The target was gamma-glutamylcyclotransferase from Gammaproteobacteria.

Target sequence: MSEAYLFVYGSLRRACAAPSHALIAEHCAFVATAHLNAQLFEIDGYPGAVASDDPRDRVTGELYRIHDEARLFATLDDYEECSARFVQPHEYRRAKRPVTAEDGRLLDAWTYLYNRPTAASRRIVSGDYLDPGPRP

Starting minibinder sequence: MTLKERMEKAAERNKQTPEEKEELLKKLPKKTKERIKEIENIKDIVFDGDIVFVLTESGEVFLLKAEGAGQ

Here is the predicted structure of the unmutated complex.
Amino acid sequence: MSEAYLFVYGSLRRACAAPSHALIAEHCAFVATAHLNAQLFEIDGYPGAVASDDPRDRVTGELYRIHDEARLFATLDDYEECSARFVQPHEYRRAKRPVTAEDGRLLDAWTYLYNRPTAASRRIVSGDYLDPGPRP
Amino acid sequence: MTLKERMEKAAERNKQTPEEKEELLKKLPKKTKERIKEIENIKDIVFDGDIVFVLTESGEVFLLKAEGAGQ
Repeated sequence: MSEAYLFVYGSLRRACAAPSHALIAEHCAFVATAHLNAQLFEIDGYPGAVASDDPRDRVTGELYRIHDEARLFATLDDYEECSARFVQPHEYRRAKRPVTAEDGRLLDAWTYLYNRPTAASRRIVSGDYLDPGPRP
Repeated sequence: MTLKERMEKAAERNKQTPEEKEELLKKLPKKTKERIKEIENIKDIVFDGDIVFVLTESGEVFLLKAEGAGQ
């Protein structure tokens, strides 16, 4: 009876009002806005978060309580192309990371971290996909 | 709801012409375009905002990222 959580920081967020949110809405319940210690990058028109050793680096996202882990991740791992049928190394990896909820909780949550080099990628300095900054 | 059911609802809601689909295909992320080239026997492609559905002749549905998709 362990509790499982999901952290999303891109268009899966309900705040983005995108059709992809439906992929998580059936299997999760919104908990809070939360932050992940990471840097956020723009990757081919979509975001990617990379874990950071600098505690000032924050990625804004949403924390969800998962009520059907198996169904959720069967869909999401294929969508993120990190399920077993995809050749490694995968672009994203699913990892459990501590997140800080704005309601004061520190919780371990599953998240999809970017798994490729970011030297050529534009950093989203705000850490928030909804505040991406000027594009060249 | 299954992916096929989601695709069917998106198709009815969006009612895209072949010309509109052609324009949307041009905007797809590079990885999505490459992935579509790997899918054999495509019957239909349906766009829904930040996601795209690809239906094969065998009835399999792939859910891929369109422009603006994210984690």

All structures and binding outcomes here were predicted by a computer model, not measured.

Round 1 applied P29H/D50H to the starting design, the first parent, and predicted binding was far weaker. In the parent, the binder's loop residue P29 rested against target Y46, while D50, in another loop, hydrogen-bonded to target S11 and S20, including the S20 backbone. The variant could not be placed reliably. A bulky histidine may be a poor substitute for a compact carboxylate among those hydrogen-bond donors, though either mutation could have been responsible.

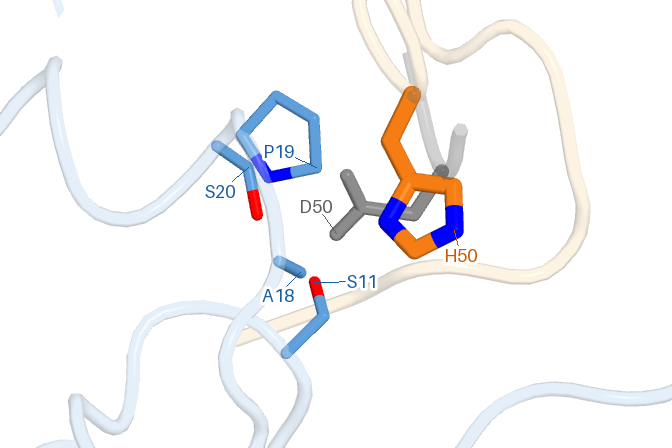
D50H near target S11, A18, P19 and S20, with the old side chain in gray, the new one in orange and target residues in blue. Each close-up shows one of several predicted models, with close polar atoms joined by dashes; the text goes by what most predictions agree on, which may be fewer bonds.

In round 2, P29K/F62Y ranked worse than the parent. The new lysine lay against target D44 as well as Y46, and the tyrosine on binder strand 3 turned a glancing contact with target R85 into a fuller one. Elsewhere, binder Q71 gained target V8 but lost its hydrogen bond to E80, and binder D50 lost touch with target A18. The losses may have outweighed the added packing.

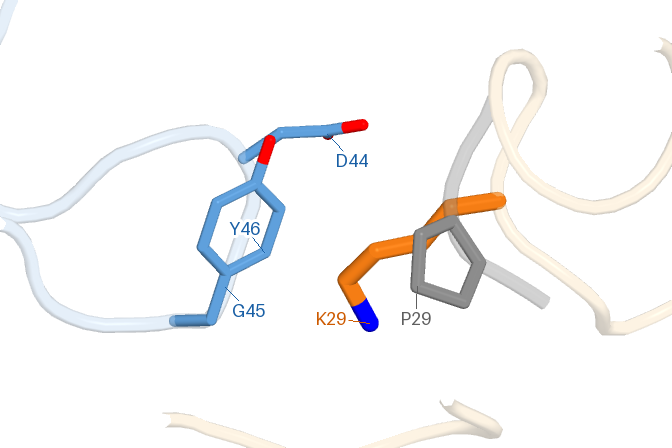
P29K beside target D44, G45 and Y46.

K31M/I51H, in round 3, was much less likely to bind, by the model. Binder K31, on helix 3, had leaned on target Y46 and formed a salt bridge with E91. I51, on binder strand 2, had nestled against target P19, S20 and Y79. No dependable pose emerged. Removing the lysine's charge and putting a polar ring into a largely hydrophobic contact were both plausible causes.

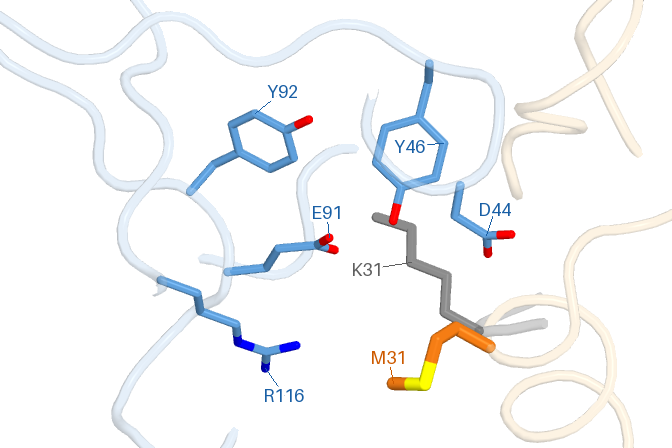
K31M laid onto the parent's pose, with target D44, Y46, E91, Y92 and R116.

Round 4 introduced E40K/E67G, and the predicted effect was positive. Neither of these binder loop glutamates had held a steady contact. Afterwards K40 still had none, and G67 only grazed target G45, so the contacts did little to explain the gain. Shedding negative charge might have suited a site with several acidic residues. This variant became the parent.

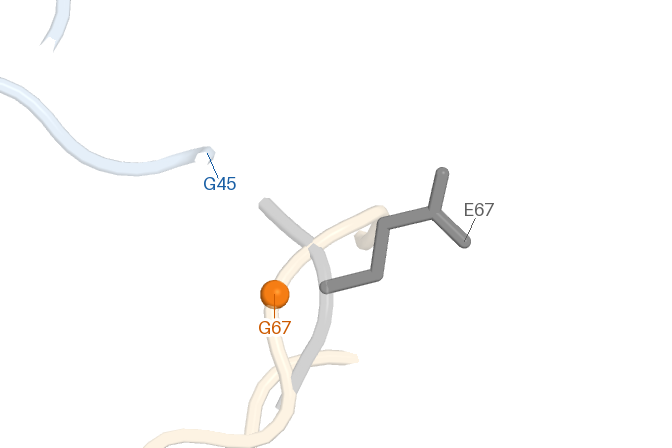
E67G next to target G45.

With M1Q/E60N in round 5, predicted binding was essentially unchanged, and the parent was kept. The binder's first residue hydrogen-bonded to target E26 through its backbone, which glutamine could do just as methionine had. Position 60, on strand 3, made no consistent contact in either this parent or the variant.

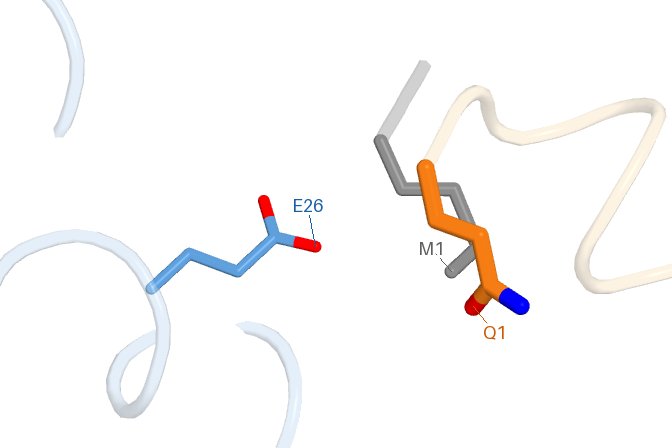
M1Q with target E26.

Round 6 tested D50S/A69G, which was predicted to bind far worse. Binder A69 had no regular partner, whereas D50 had been hydrogen-bonded to target S11 and S20. The model found no convincing placement for the variant. Serine is shorter than aspartate and uncharged, so it probably could not sustain that network, although extra loop flexibility from G69 may also have mattered.

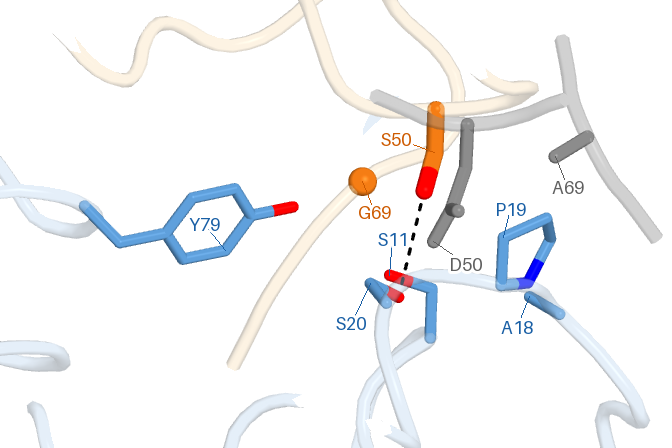
D50S/A69G with target S11, A18, P19, S20 and Y79.

For R6H/D50L in round 7, the predicted effect was strongly negative. On binder helix 1, position 6 exchanged a salt bridge with target E26 for packing against P19. Binder L50, whose side chain cannot hydrogen-bond, kept none of the aspartate's contacts. The binder shifted, forming salt bridges to target E81 and R85 while its P29 and K30 let go of target Y46 and D44. Losing D50 was again a likely cause, though it was not tested alone.

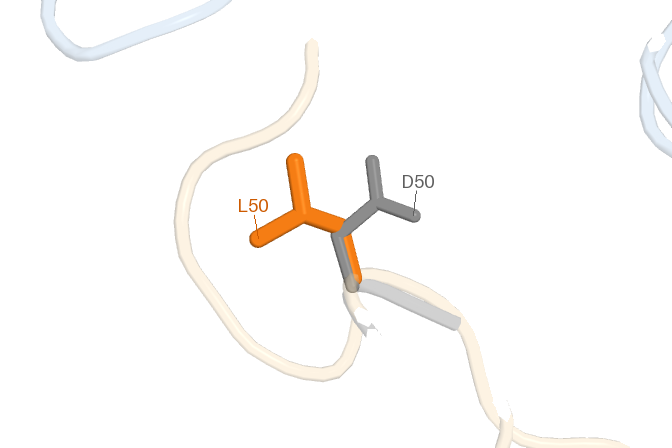
D50L, with the parent binder laid onto the variant's pose.

Round 8 brought K9E/E34R, and predicted binding was stronger. These charge reversals sat on binder helices 1 and 3, and neither position engaged the target steadily before or after, leaving the improvement unexplained by contacts. Both mutations joined E40K/E67G in the new parent.

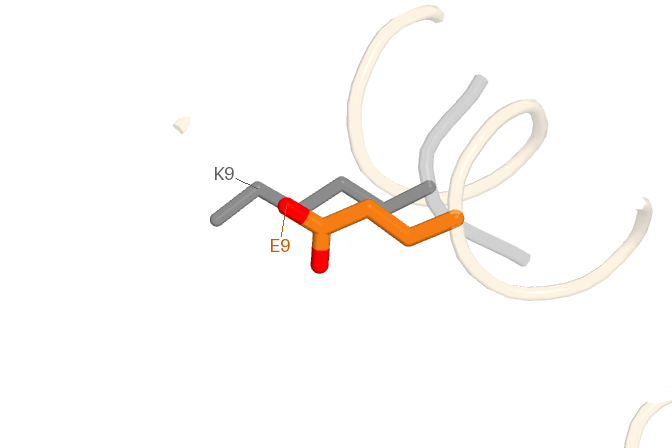
A close view of K9E on the binder.

In round 9, M1H/K31Y ranked far worse. Histidine preserved the backbone hydrogen bond to target E26. Tyrosine, however, lost the lysine's contacts with target Y46 and E91 and merely brushed E81, while the neighbouring binder residues P29 and K30 lost their holds on target Y46 and D44. This pattern suggested that K31 helped anchor the whole stretch.

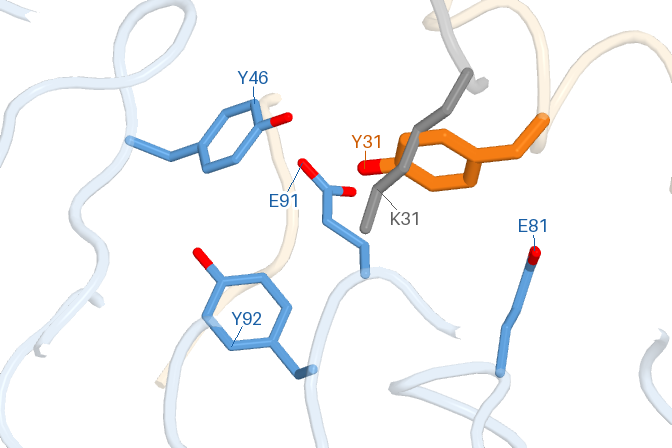
K31Y among target Y46, E81, E91 and Y92.

L63S/K65Y, in round 10, was far less likely to bind according to the model. Both positions lay on binder strand 3, where L63 had touched target L23 and Y79, and K65 had lain against target Y46 and Y79 while pairing with E80. The variant had no trustworthy pose to inspect. It gave up a hydrophobic side chain and a complementary charge together, so their costs could not be separated.

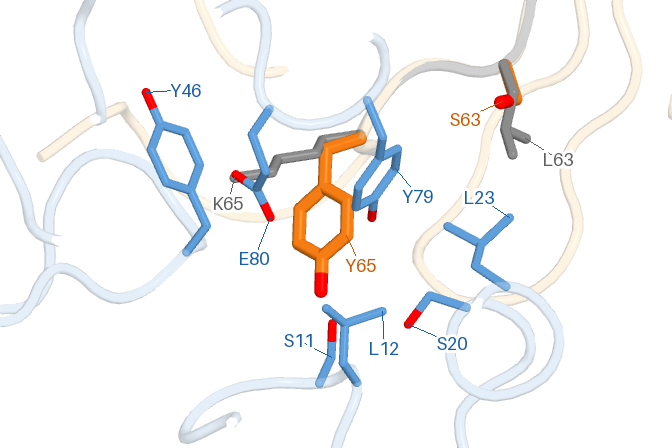
L63S/K65Y laid onto the parent's pose, with target residues including L23, Y46, Y79 and E80.

Round 11 tried F62Y/L63M, which ranked about level with the parent and was not adopted. Methionine, also hydrophobic, maintained the leucine's contacts with target L23 and Y79. Binder position 62 lost its faint touch on target R85, and binder I51 lost contact with target Y79, with no evident net cost.

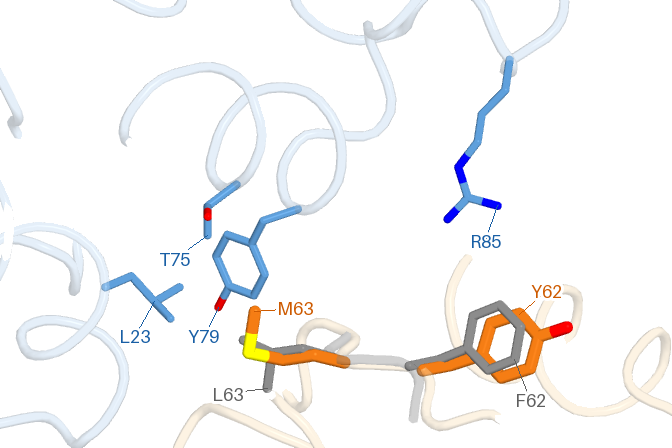
F62Y/L63M near target L23, T75, Y79 and R85.

In round 12, R6L/L63A was predicted to bind better. Binder position 6 traded its salt bridge with target E26 for a nonpolar contact with A22. The small A63 only skimmed target L23 and Y79, and binder I51 now met target L23 instead of P19. Binder E60 gained a salt bridge to target R85, while binder R35 lost one to target E81. Trimming position 63 may have let the binder settle differently against the helix carrying A22 and L23, but neither mutation could be credited alone. Both were carried into the new parent.

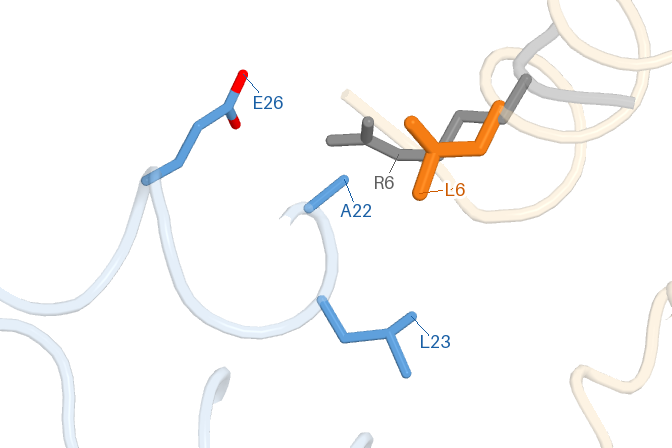
R6L beside target A22, L23 and E26.

Round 13 made I51L/A63L, with a strongly negative predicted effect. The restored binder L63 again pressed against target L23 and Y79, while position 51 left L23 for target P19 and S20 and kept Y79. Binder L6 lost target A22, and binder K65 lost target Y46. Leucine branches differently from isoleucine, and together with the added bulk at 63 it may have crowded the parent's arrangement.

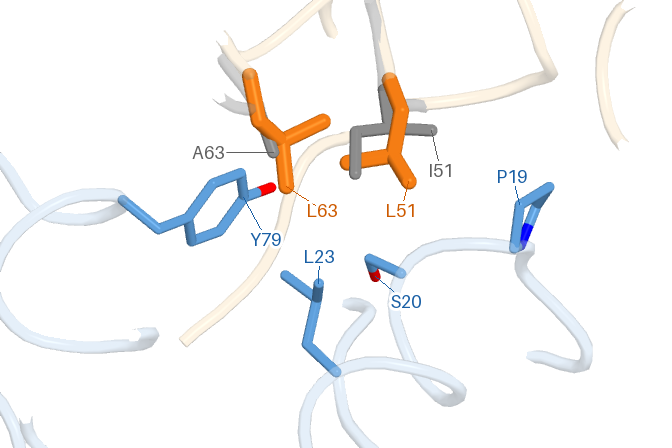
I51L/A63L with target P19, S20, L23 and Y79.

With R35F/K65L in round 14, predicted binding was much weaker. On binder helix 3, phenylalanine removed a positive charge close to target R85 and sat against both R85 and F86, a seemingly favorable exchange. But binder L65 retained only target Y79, losing Y46 and the E80 salt bridge, and the pose moved. Any relief at position 35 may have been outweighed by losing the lysine.

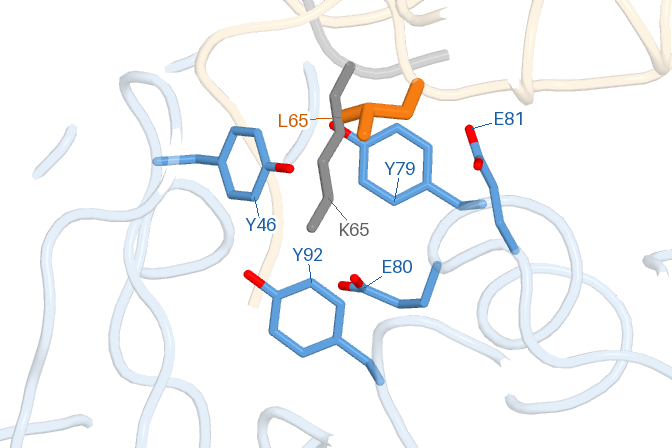
K65L among target Y46, Y79, E80, E81 and Y92.

K31E/K65H, in round 15, ranked far worse than the parent. The two lysines' salt bridges to target E91 and E80 disappeared. In a displaced pose, binder E31 paired with target R116, while binder H65 lay against target Y79 and hydrogen-bonded to its backbone. These new bonds apparently did not compensate, and the binder's L6 and D50 lost packing as well.

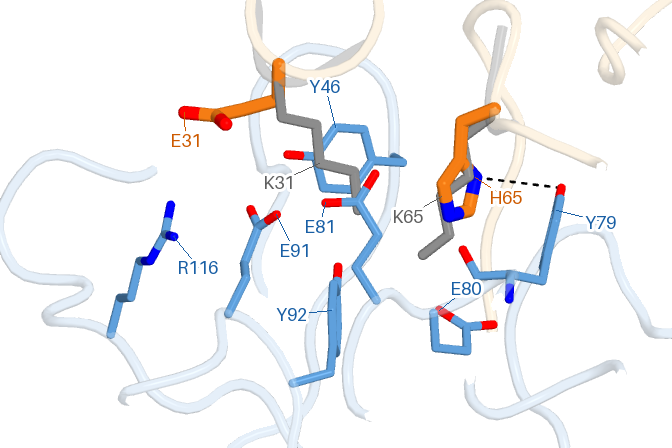
K31E/K65H with target residues including Y46, Y79, E80, E91 and R116.

Round 16 tested K30N/K65Y, and the variant was predicted to bind much worse. On binder helix 3, position 30 lost its backbone hydrogen bond to target D44, a reminder that backbone contacts need not survive side-chain changes. Binder Y65 still touched target Y46 and Y79 and added a hydrogen bond to the G45 backbone, but it offered target E80 no positive charge. Every replacement tried at 65 gave up the lysine, pointing to its charge as important, although each came with a second mutation.

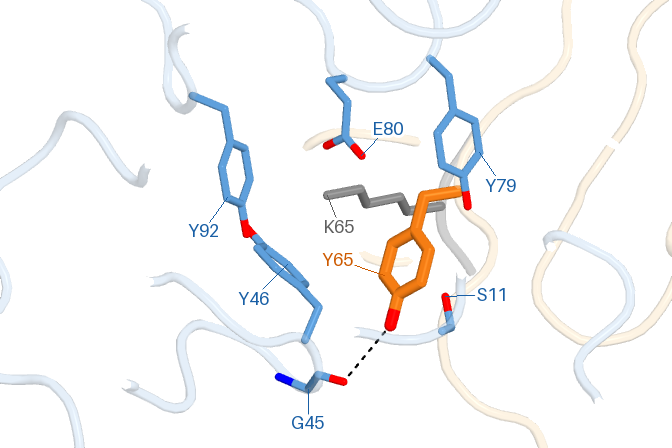
K65Y near target S11, G45, Y46, Y79, E80 and Y92.

The best design overall was the one from round 12, carrying R6L/K9E/E34R/E40K/L63A/E67G. It ranked far better than the starting design, and its interface was predicted with confidence.

Final sequence: MTLKELMEEAAERNKQTPEEKEELLKKLPKKTKRRIKEIKNIKDIVFDGDIVFVLTESGEVFALKAGGAGQ

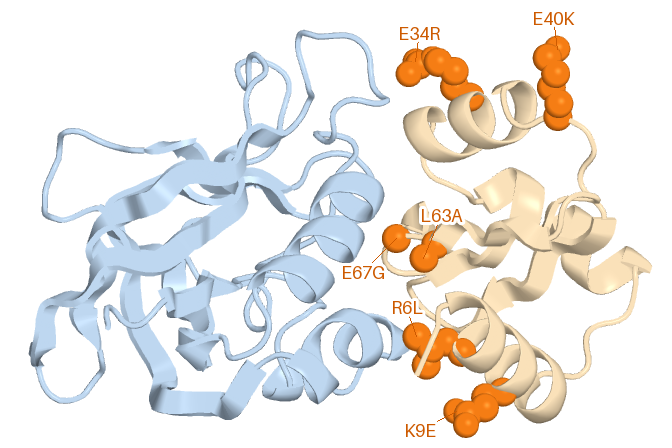
The whole final complex, with the target in pale blue, the binder in pale orange and side chains that differ from the start as orange spheres.

Against this target, the predictions favored an aspartate at binder position 50, hydrogen-bonded to target S11 and S20, and lysines at 31 and 65. Each lysine combined packing with charge pairing: K31 with target Y46 and E91, and K65 with target Y46, Y79 and E80. Binder P29 and the backbone of K30 supported them along the target loop from D44 to Y46.

At the hydrophobic patch of target A22, L23 and Y79, the favored binder combination was leucine at 6, isoleucine at 51 and a small alanine at 63, suggesting that fit mattered more than bulk. K9E/E34R and E40K/E67G were also favored, despite making little or no contact. Because mutations came in pairs, individual roles remained inferences. Still, the predictions argued against pairing leucines at 51 and 63, and most consistently against replacing D50, K31 or K65, even when the substitute found new contacts of its own.